Tuning an antibody Fv against a DUF5666 domain-containing protein

An arginine stands out from a lysine-rich loop of the target, a DUF5666 domain-containing protein from Limisphaerales. In the starting complex, an antibody Fv surrounds this arginine with aspartates and lays a tryptophan beside it. All structures and effects described here are computed by a structure prediction model, not measured, and real binding may differ.

The target sequence, which may be one domain of the protein, is: MAATAIMLGATMVQGAAAPSQNTVPPPAAKTSKRNPPFVGVVQKVDITKGTLTLNGKDGGRVFYVTSESRITKNGQPAKLTDAKVGEEAAGTFKDEDGKRYAVTLRLGPKPEPNPATK

The starting Fv is: VH: QVQLVQSGAEVKKPGSSVKVSCKASGGTFSSYAFSWVRQAPGQGLEWMGGIIPIFGKTNYAQKFQGRVTITADESTSTAYMELSSLRSEDTAVYYCARHIRFYYSDGVYWFDGLDIWGQGTTVTVSS VL: QSALTQPASVSASPGQSITISCTGTSSDIEIVDPDSWYQQHPGKAPKLLIFDVDDRASGVSHRFSGSKSGNTASLTISGLQAEDEADYYCASQTIDLELVFGTGTKVTVL

Predicted starting complex, target first:
């Protein structure tokens, strides 16, 4: 099933003649120059520390939200105080000194496409 | 050398479906991500969706959600795109294309540019 | 409509340099920075020129360069040649992991 498919992928990485390691392992990939994306559900908002915690392993994924972060909600400029536990959040981040800093942050679901009349 | 060879041109009636194939040769199919991009006559490029075959992971453009299905068959190194409920505005050239690489971080797959393109498949929708 | 806006056309004489801009609209401030550029000659499939902001694809002339500033990416073609006459598209991934192409720019070599 899903675990079998993952094992088959790992097996194929291990070899062509038999399941052995003769292909590029899944990736110590080249690091991208772009800010990587994130998506999740808000689990904690800490206004004092300026952090947003999304679902994930080990108590969640912590993102620092600063005055340089570009925040939107419903397609409009927003602030960290507009974040709500249980809502979706998505954006891009940069890693500095082991901390994730939100570069862009959308609070809530993707806005509906504008239904502009005419 | 990696090549993407697509199925031939199709003429369809409104309301029907079309399924376009894209066979990869000369490379490892399952280590790459693939996208479908269409271009209506005289228009720009429009992304429809993509797939990571080894994981069966798909993502669709919101405009096509509910009408497009993208699949892959690893045993034949072939990706497929099926578009249903065809309309005249779906008349276009449909391209498959391979992402040069993809990344995984923080639970999210994300992609670099499309380095190998199929020759395109013309789909004409007319009554 | 595309969330990435390009000029509709640009023209210049052989040997000159041109720059094509690609800018996200205000309604799509969540676009991950434009990261790739494609060239398309009439009747042909697109060809990747630039990816990951400024990396050239294999076999692409050093006359092509990519850059970005804010939410605007730029493709510069230096030493313009007749074969550079084509349509050019930028692309970006959104934070919802959709791929978006720019509106396209027709380059004419005079």
């Amino acid at each position: 099933m899903a675990a079998t498919a993952i094992m088959l992928g790992a097996t194929m990485v291990q070899g062509a003649a038999a399941p052995s390691q003769n292909t590029v392992p899944p990736p110590a990939a080249k690091t991208s120059k772009r800010n990587p994306p994130f998506v999740g559900v808000v689990q904690k908002v800490d206004i004092t520390k300026g952090t947003l915690t999304l679902n994930g392993k080990d108590g969640g994924r912590v993102f620092y939200v600063t005055s340089e972060s570009r925040i939107t909600k419903n397609g409009q400029p927003a602030k960290l105080t507009d974040a709500k536990v249980g809502e979706e959040a998505a954006g891009t981040f940069k890693d500095e000194d082991g901390k994730r800093y939100a570069v862009t942050l959308r609070l809530g679901p993707k806005p509906e496409p504008n239904p502009a009349t005419k | 050398q990696v090549q993407l060879v697509q199925s031939g041109a199709e003429v369809k009636k409104p309301g029907s479906s079309v399924k376009v194939s894209c066979k990869a040769s000369g490379g490892t199919f399952s280590s790459y991500a693939f996208s479908w991009v269409r271009q209506a006559p005289g228009q720009g490029l429009e992304w429809m969706g993509g797939i990571i075959p080894i994981f069966g992971k798909t993502n669709y453009a919101q405009k096509f959600q509910g009408r497009v299905t993208i699949t892959a068959d690893e045993s034949t190194s072939t990706a497929y795109m099926e578009l249903s409920s065809l309309r005249s505005e779906d008349t276009a050239v449909y391209y498959c294309a391979r992402h040069i690489r993809f990344y995984y971080s923080d639970g999210v797959y994300w992609f670099d540019g499309l380095d190998i393109w199929g020759q395109g498949t013309t789909v004409t929708v007319s009554s | 409509q595309s969330a990435l806006t390009q000029p509709a056309s640009v023209s210049a004489s052989p040997g000159q340099s041109i720059t094509i801009s690609c800018t996200g609209t205000s309604s799509d401030i969540e676009i991950v920075d434009p990261d790739s550029w494609y060239q398309q000659h009439p009747g042909k499939a697109p060809k990747l020129l630039i990816f990951d902001v400024d990396d050239r694809a294999s076999g692409v002339s050093h006359r092509f360069s990519g850059s970005k500033s804010g939410n605007t990416a730029s493709l510069t073609i230096s030493g313009l040649q007749a074969e550079d006459e084509a349509d050019y598209y930028c692309a970006s991934q959104t934070i919802d992991l959709e791929l978006v192409f720019g509106t396209g720019t027709k380059v004419t070599v005079l």

Binder residues carry the prefix H: for the heavy chain or L: for the light chain, while target residues, such as that arginine, Arg34, carry none. Numbering runs sequentially along each chain and follows no antibody scheme. Each round alters the reference, the best design so far, and is compared with it.

Round 1 makes the substitutions H:Tyr103→Gln + H:Asp106→Gly in CDR-H3, and predicted affinity decreases. The tyrosine rests against Ser32, whereas glutamine only grazes Ser32 and Arg34. The aspartate forms a salt bridge with Arg100, makes a backbone hydrogen bond to Arg61, and lies against Arg61 and Phe93. Glycine keeps only faint contact with this patch, and the Fv shifts on the target. Either substitution could be responsible.

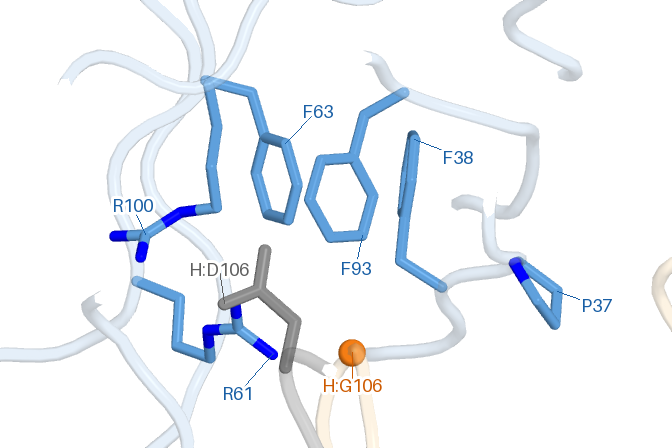
H:Asp106→Gly is shown near Arg61, Phe93 and Arg100, with the old side chain in gray, the new residue in orange and target residues in blue. Here and below, any dashes link polar atoms that lie close in one sampled model; the text follows the consensus of the predictions, so the two can differ.

In round 2, H:Asp112→Gln + L:Glu98→Gln is expected to reduce affinity greatly. H:Asp112 in CDR-H3 pairs with Arg34, and L:Glu98 in CDR-L3 pairs with Lys110. The neutral amides give up both salt bridges, and as the binder moves, L:Asp52 also loses its bridge to Arg34. Charge pairing probably matters a good deal on this basic surface, although the share of each substitution is unknown.

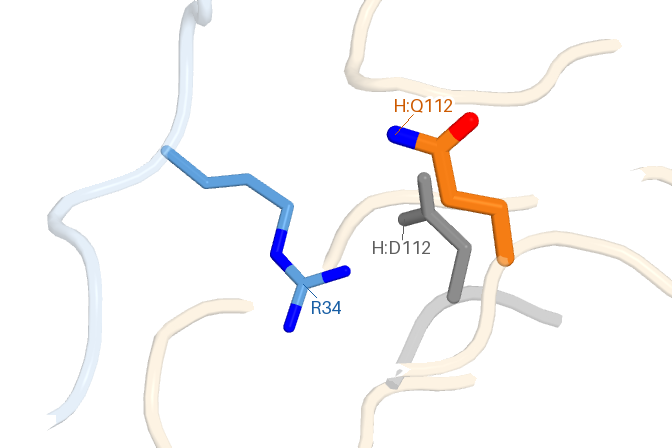
H:Asp112→Gln is shown beside target Arg34.

Round 3 tries L:Ile95→Leu in CDR-L3, which leaves predicted affinity essentially unchanged. Isoleucine covers Ala90, Gly91 and Arg106 on the target's strands. Leucine, in an adjusted pose, keeps Ala90 and Gly91 but no longer leans on Arg106. Such small target residues leave a shallow surface that either aliphatic isomer seems able to cover. The reference keeps isoleucine.

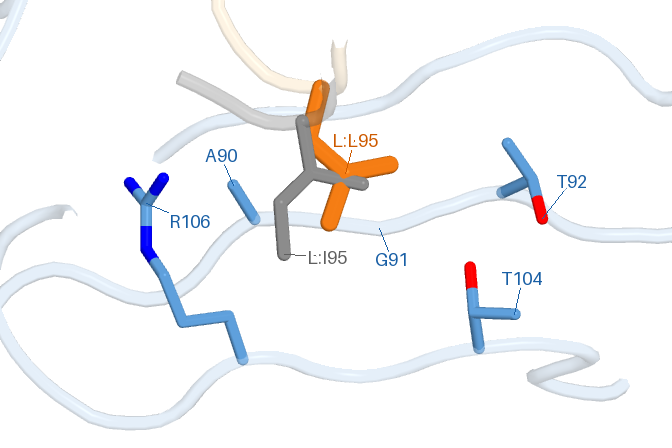
L:Ile95→Leu is shown with target Ala90, Gly91 and Arg106.

Round 4 tests L:Ile95→Gln at the same position, and predicted affinity falls. Glutamine stays against Gly91 and hydrogen bonds to Thr104, but it lets go of Ala90 and Arg106. The pose changes, and the salt bridge from L:Glu30 to Arg106 disappears. Taken with the leucine result, this suggests a preference for a nonpolar side chain. A new hydrogen bond need not repay the cost of removing water from an amide.

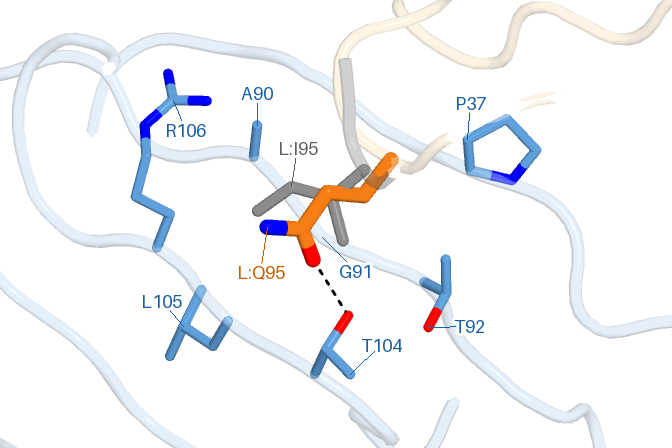
L:Ile95→Gln is shown among target Ala90, Gly91, Thr104 and Arg106.

The substitution in round 5, H:Val108→Ser, is expected to reduce affinity. This CDR-H3 valine lies across the strand residues Pro37, Phe38 and Val39. Serine reaches only Pro37, and in the shifted complex H:Asp106 no longer rests against Arg61. A smaller, polar side chain is probably a poor cover for this hydrophobic stretch.

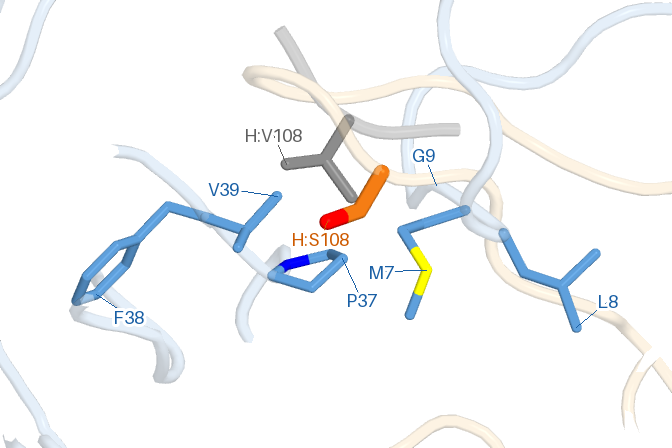
H:Val108→Ser is shown against target Pro37, Phe38 and Val39.

With L:Leu97→Asp in round 6, predicted affinity decreases. The CDR-L3 leucine sits on Pro37, while aspartate finds no lasting partner. Its neighbors L:Ile95 and L:Asp96 lose their packing against Arg106 and Lys110, respectively, and the framework residue H:Gln62 leaves Pro113. A proline ring offers a carboxylate no compensating charge, so an acid may be misplaced here even though much of the site is basic.

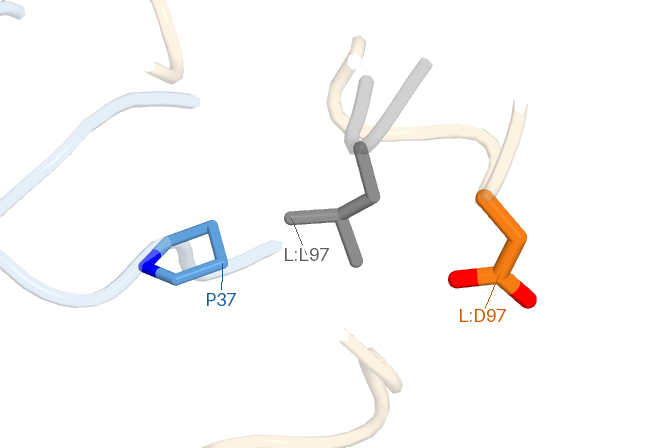
L:Leu97→Asp is shown beside target Pro37.

Round 7 introduces H:Val108→Phe, which is expected to lower affinity. Of the stretch that valine covers, phenylalanine retains only Val39. The binder moves, and H:Trp110 comes away from Ser32 and Arg34. Since both serine and phenylalanine fall short, the position appears to need a compact shape as well as nonpolar character.

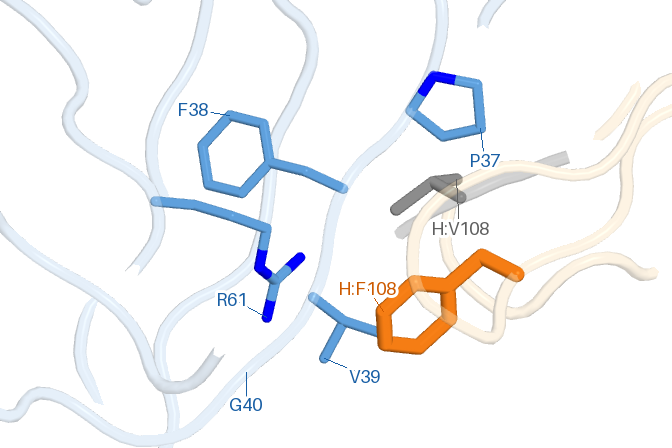
H:Val108→Phe is shown with target Pro37, Phe38, Val39 and Arg61.

Round 8 combines L:Ile29→Leu + L:Leu97→Gln, and predicted affinity increases. In CDR-L1, isoleucine touches Thr72, whereas leucine has no stable contact in the new pose. Glutamine at L:97 only brushes Pro37. These contacts do not explain the gain, and neither substitution can be credited alone. The result does suggest that L:97 can accept a neutral polar residue, so the trouble with aspartate may have been its charge. Both substitutions enter the reference.

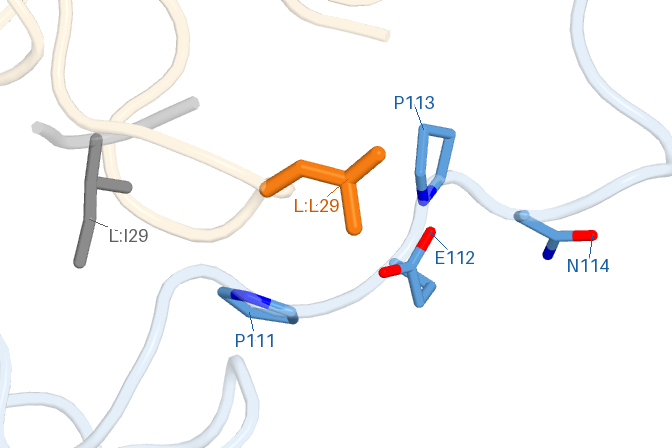
L:Ile29→Leu is shown with target Pro111, Glu112, Pro113 and Asn114, the old binder overlaid on the new pose.

In round 9, H:Tyr109→Met lowers predicted affinity. The tyrosine merely skims Asn22 and Val24, and methionine makes no persistent contact. Larger changes occur elsewhere in CDR-H3 as the pose shifts: H:Asp106 loses its hydrogen bond to Arg61 and its bridge to Arg100, and H:Tyr103 moves from Ser32 to Pro26 and Pro27. The aromatic ring at H:109 may therefore help shape the loop that presents its neighbors.

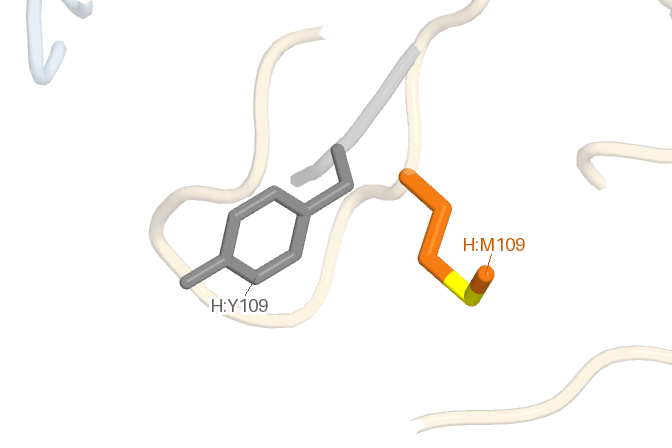
H:Tyr109→Met is shown with the old binder overlaid on the new pose and no target residue near enough to draw.

Round 10 makes H:Tyr103→Asp, and affinity is expected to decline. The packing against Ser32 is lost, and in the altered pose aspartate only grazes Ile6. It forms no salt bridge with the lysines that flank Ser32. A broad aromatic face seems to suit this part of the loop better than a short polar side chain.

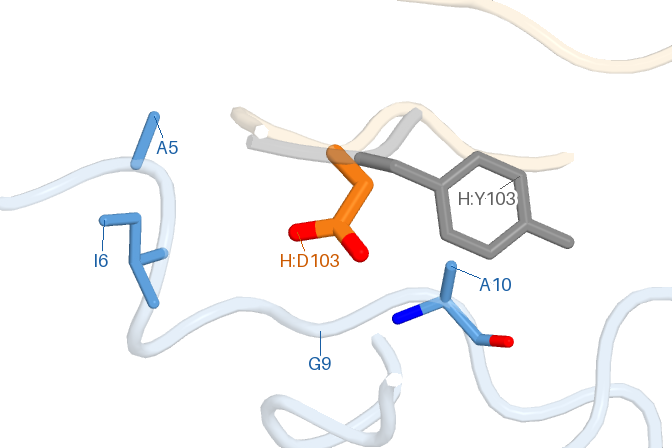
H:Tyr103→Asp is shown near target Ala5, Ile6, Gly9 and Ala10, the old binder overlaid on the new pose.

The substitution in round 11, L:Gln93→Arg, is expected to enhance affinity. The CDR-L3 glutamine has no regular partner, but the longer arginine donates a hydrogen bond to the backbone of Asn35. As the complex resettles, H:Trp110 gains contact with Asn35 and L:Leu29 with Pro77, while L:Ile95 leaves Gly91. The new positive charge lies close to Arg34, which would ordinarily be unfavorable. The hydrogen bond and added packing apparently outweigh the repulsion, perhaps helped by the binder's aspartates around Arg34. This design becomes the reference.

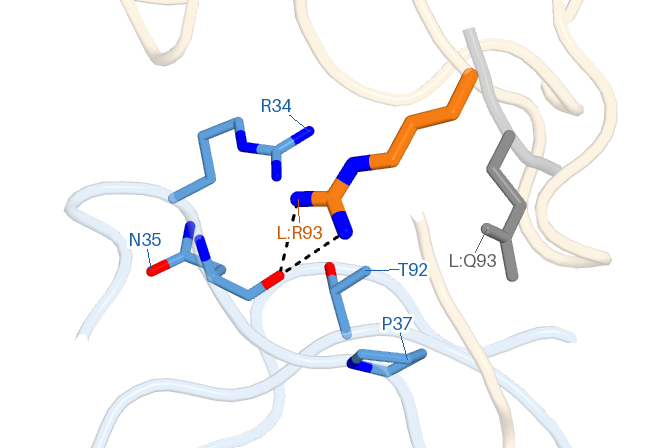
L:Gln93→Arg is shown with target Arg34, Asn35, Pro37 and Thr92.

Round 12 tests L:Asp35→Tyr in CDR-L1, and predicted affinity drops sharply. The aspartate lies against Arg34 and forms a salt bridge with it. The variant cannot be placed reliably on the target, so its contacts are unknown. A plausible reading is that tyrosine both removes a countercharge and crowds the space that receives Arg34.

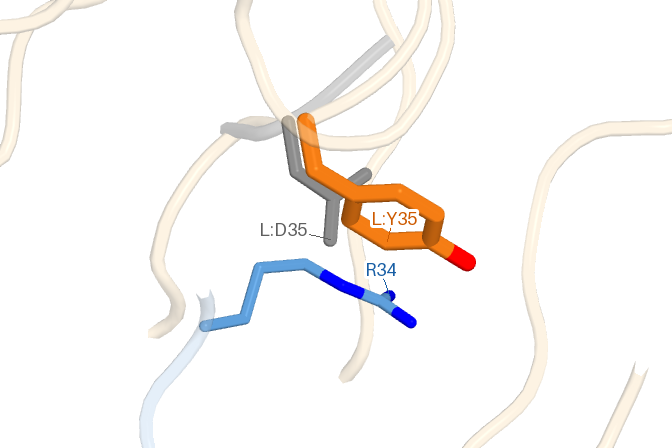
L:Asp35→Tyr is shown beside target Arg34, the variant overlaid on the earlier design's pose.

Round 13 makes H:Asp106→Gly on its own, and predicted affinity stays about the same. In the current reference, the aspartate touches Phe38 and Phe93 and holds Arg61 through a salt bridge and a backbone hydrogen bond. Glycine trades these for a hydrogen bond between its own backbone and that of Val39, which may compensate. This points to H:Tyr103→Gln as the likelier cause of the loss in round 1, although the surrounding design has since changed. The reference retains aspartate.

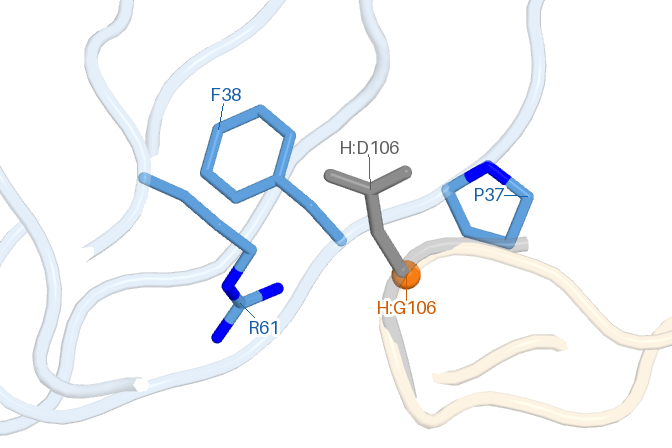
H:Asp106→Gly is shown with target Pro37, Phe38 and Arg61, the old binder overlaid on the new pose.

In round 14, H:Trp110→Met is expected to reduce affinity substantially. The CDR-H3 tryptophan spreads along Ser32, Arg34, Asn35, Pro36 and Pro37, whereas methionine keeps only Arg34 and Pro37. H:Ser105 gains contact with Pro37 and L:Ile95 with Gly91, but L:Val32 loses Thr92. A flat, rigid indole is well suited to lying against prolines and arginine, and a narrow, flexible chain probably cannot replace that surface.

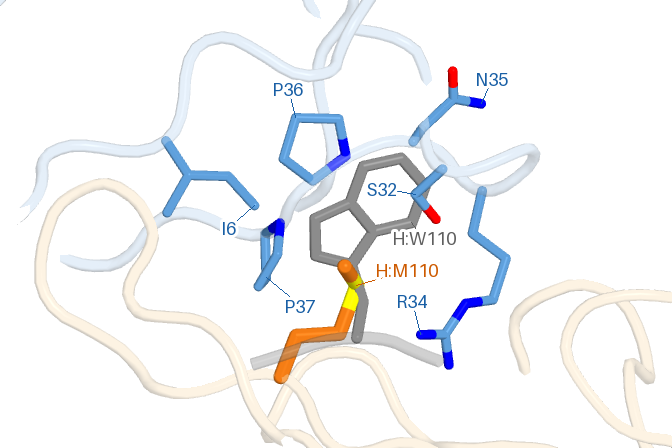
H:Trp110→Met is shown along target Ser32, Arg34, Asn35, Pro36 and Pro37.

Round 15 reverses a charge in CDR-L2 with L:Asp52→Lys, and predicted affinity decreases steeply. The aspartate hydrogen bonds to Ser32 and the backbone of Lys33, and forms salt bridges with Lys33 and Arg34. Lysine merely rests against Arg34. The pose changes too, drawing H:Tyr103 off Ser32 and H:Trp110 off Ser32 and Asn35. Unlike the arginine added in round 11, this positive residue displaces an acid at the center of a polar network, which likely explains the different result.

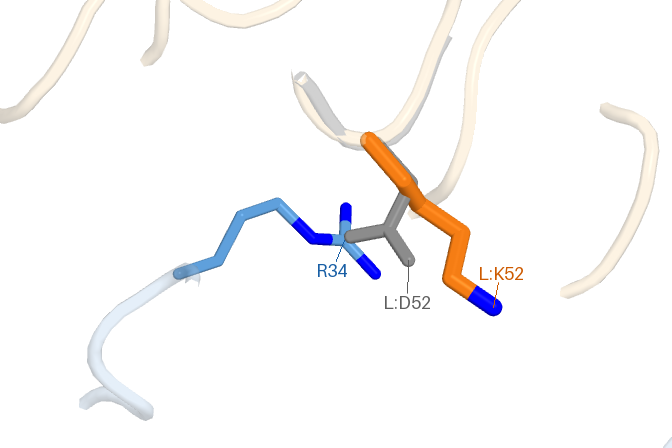
L:Asp52→Lys is shown beside target Arg34, the old binder overlaid on the new pose.

With H:Arg101→Asn in round 16, predicted affinity increases. Both side chains make only glancing contact with Lys30 from this CDR-H3 position. Elsewhere, H:Ser105 settles onto Pro37 and L:Leu29 gains a backbone hydrogen bond to Arg70. Removing a positive charge near Lys30 may ease repulsion, though the local contacts alone do not establish a cause. The asparagine is carried into the reference.

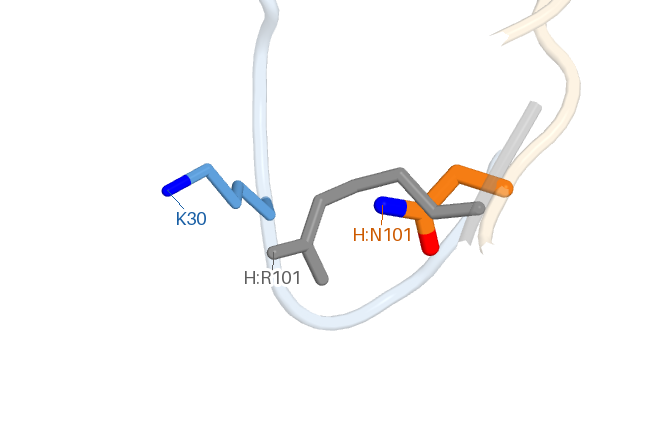
H:Arg101→Asn is shown near target Lys30.

Round 17 pairs H:Phe102→Gly + L:Leu29→Val, and a large loss of affinity is predicted. Neither phenylalanine nor glycine at H:102 steadily engages the target. At L:29, leucine lies against Thr72, Gln76 and Pro77 and makes the backbone hydrogen bond to Arg70; valine keeps only Thr72 and adds Thr104. In the shifted complex, H:Ser105 loses its hydrogen bond and packing with Pro37, and H:Trp110 leaves Asn35. Glycine may loosen CDR-H3, valine may fit its patch less well, or both. Neither substitution is kept.

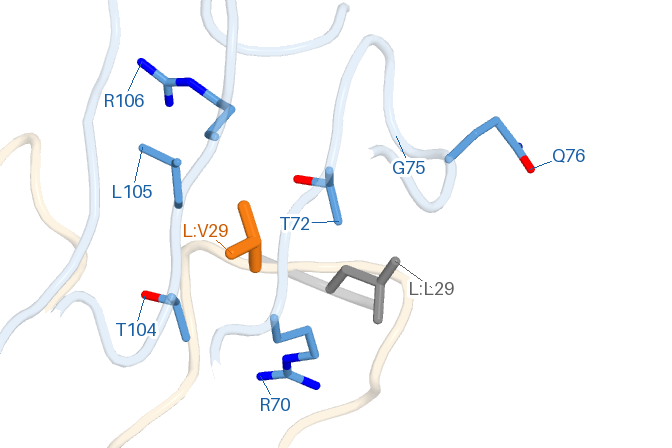
L:Leu29→Val is shown with target Arg70, Thr72, Gln76 and Thr104.

The best design overall is the reference from round 16, which carries H:Arg101→Asn + L:Ile29→Leu + L:Gln93→Arg + L:Leu97→Gln. Its predicted affinity is far higher than that of the starting Fv, and its interface is modelled with confidence.

Its sequence is: VH: QVQLVQSGAEVKKPGSSVKVSCKASGGTFSSYAFSWVRQAPGQGLEWMGGIIPIFGKTNYAQKFQGRVTITADESTSTAYMELSSLRSEDTAVYYCARHINFYYSDGVYWFDGLDIWGQGTTVTVSS VL: QSALTQPASVSASPGQSITISCTGTSSDLEIVDPDSWYQQHPGKAPKLLIFDVDDRASGVSHRFSGSKSGNTASLTISGLQAEDEADYYCASRTIDQELVFGTGTKVTVL

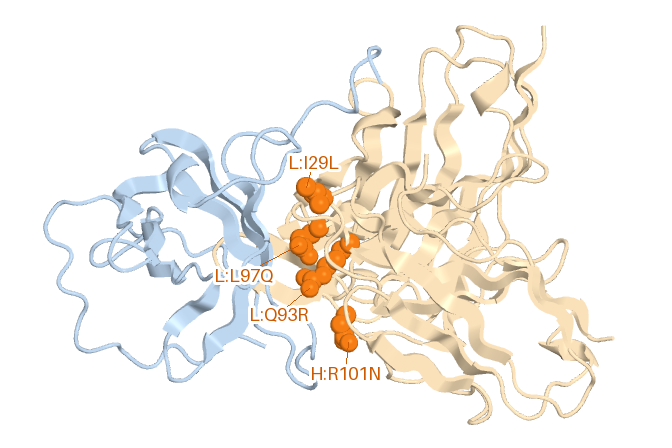
The whole final complex is shown with the target in pale blue, the binder in pale orange and the side chains that differ from the start as orange spheres.

Against this target, the predictions favor a binder that meets the loop from Lys30 to Pro36 with acids and aromatic rings. L:Asp35 and L:Asp52 supply countercharge around Arg34, H:Trp110 covers the loop, and H:Tyr103 rests on Ser32; each substitution tried singly at these positions lowers predicted affinity. The acids at H:112 and L:98, facing Arg34 and Lys110, also appear worth keeping, though they are tested only together. On the strands, the predictions favor aliphatic side chains of matching size: valine at H:108, and isoleucine or leucine at L:95.

Around that core, the predictions favor neutral asparagine at H:101, an arginine at L:93 that reaches the backbone of Asn35, and leucine at L:29 together with glutamine at L:97, while H:106 accepts either aspartate or glycine. They disfavor replacing the acids around Arg34 with bulky or positive residues, adding acids where they find no basic partner, as at H:103 and L:97, and putting polar side chains at H:108 or L:95. They also counsel caution with the aromatic residues at H:109 and possibly H:102, which hardly meet the target but may hold CDR-H3 in shape.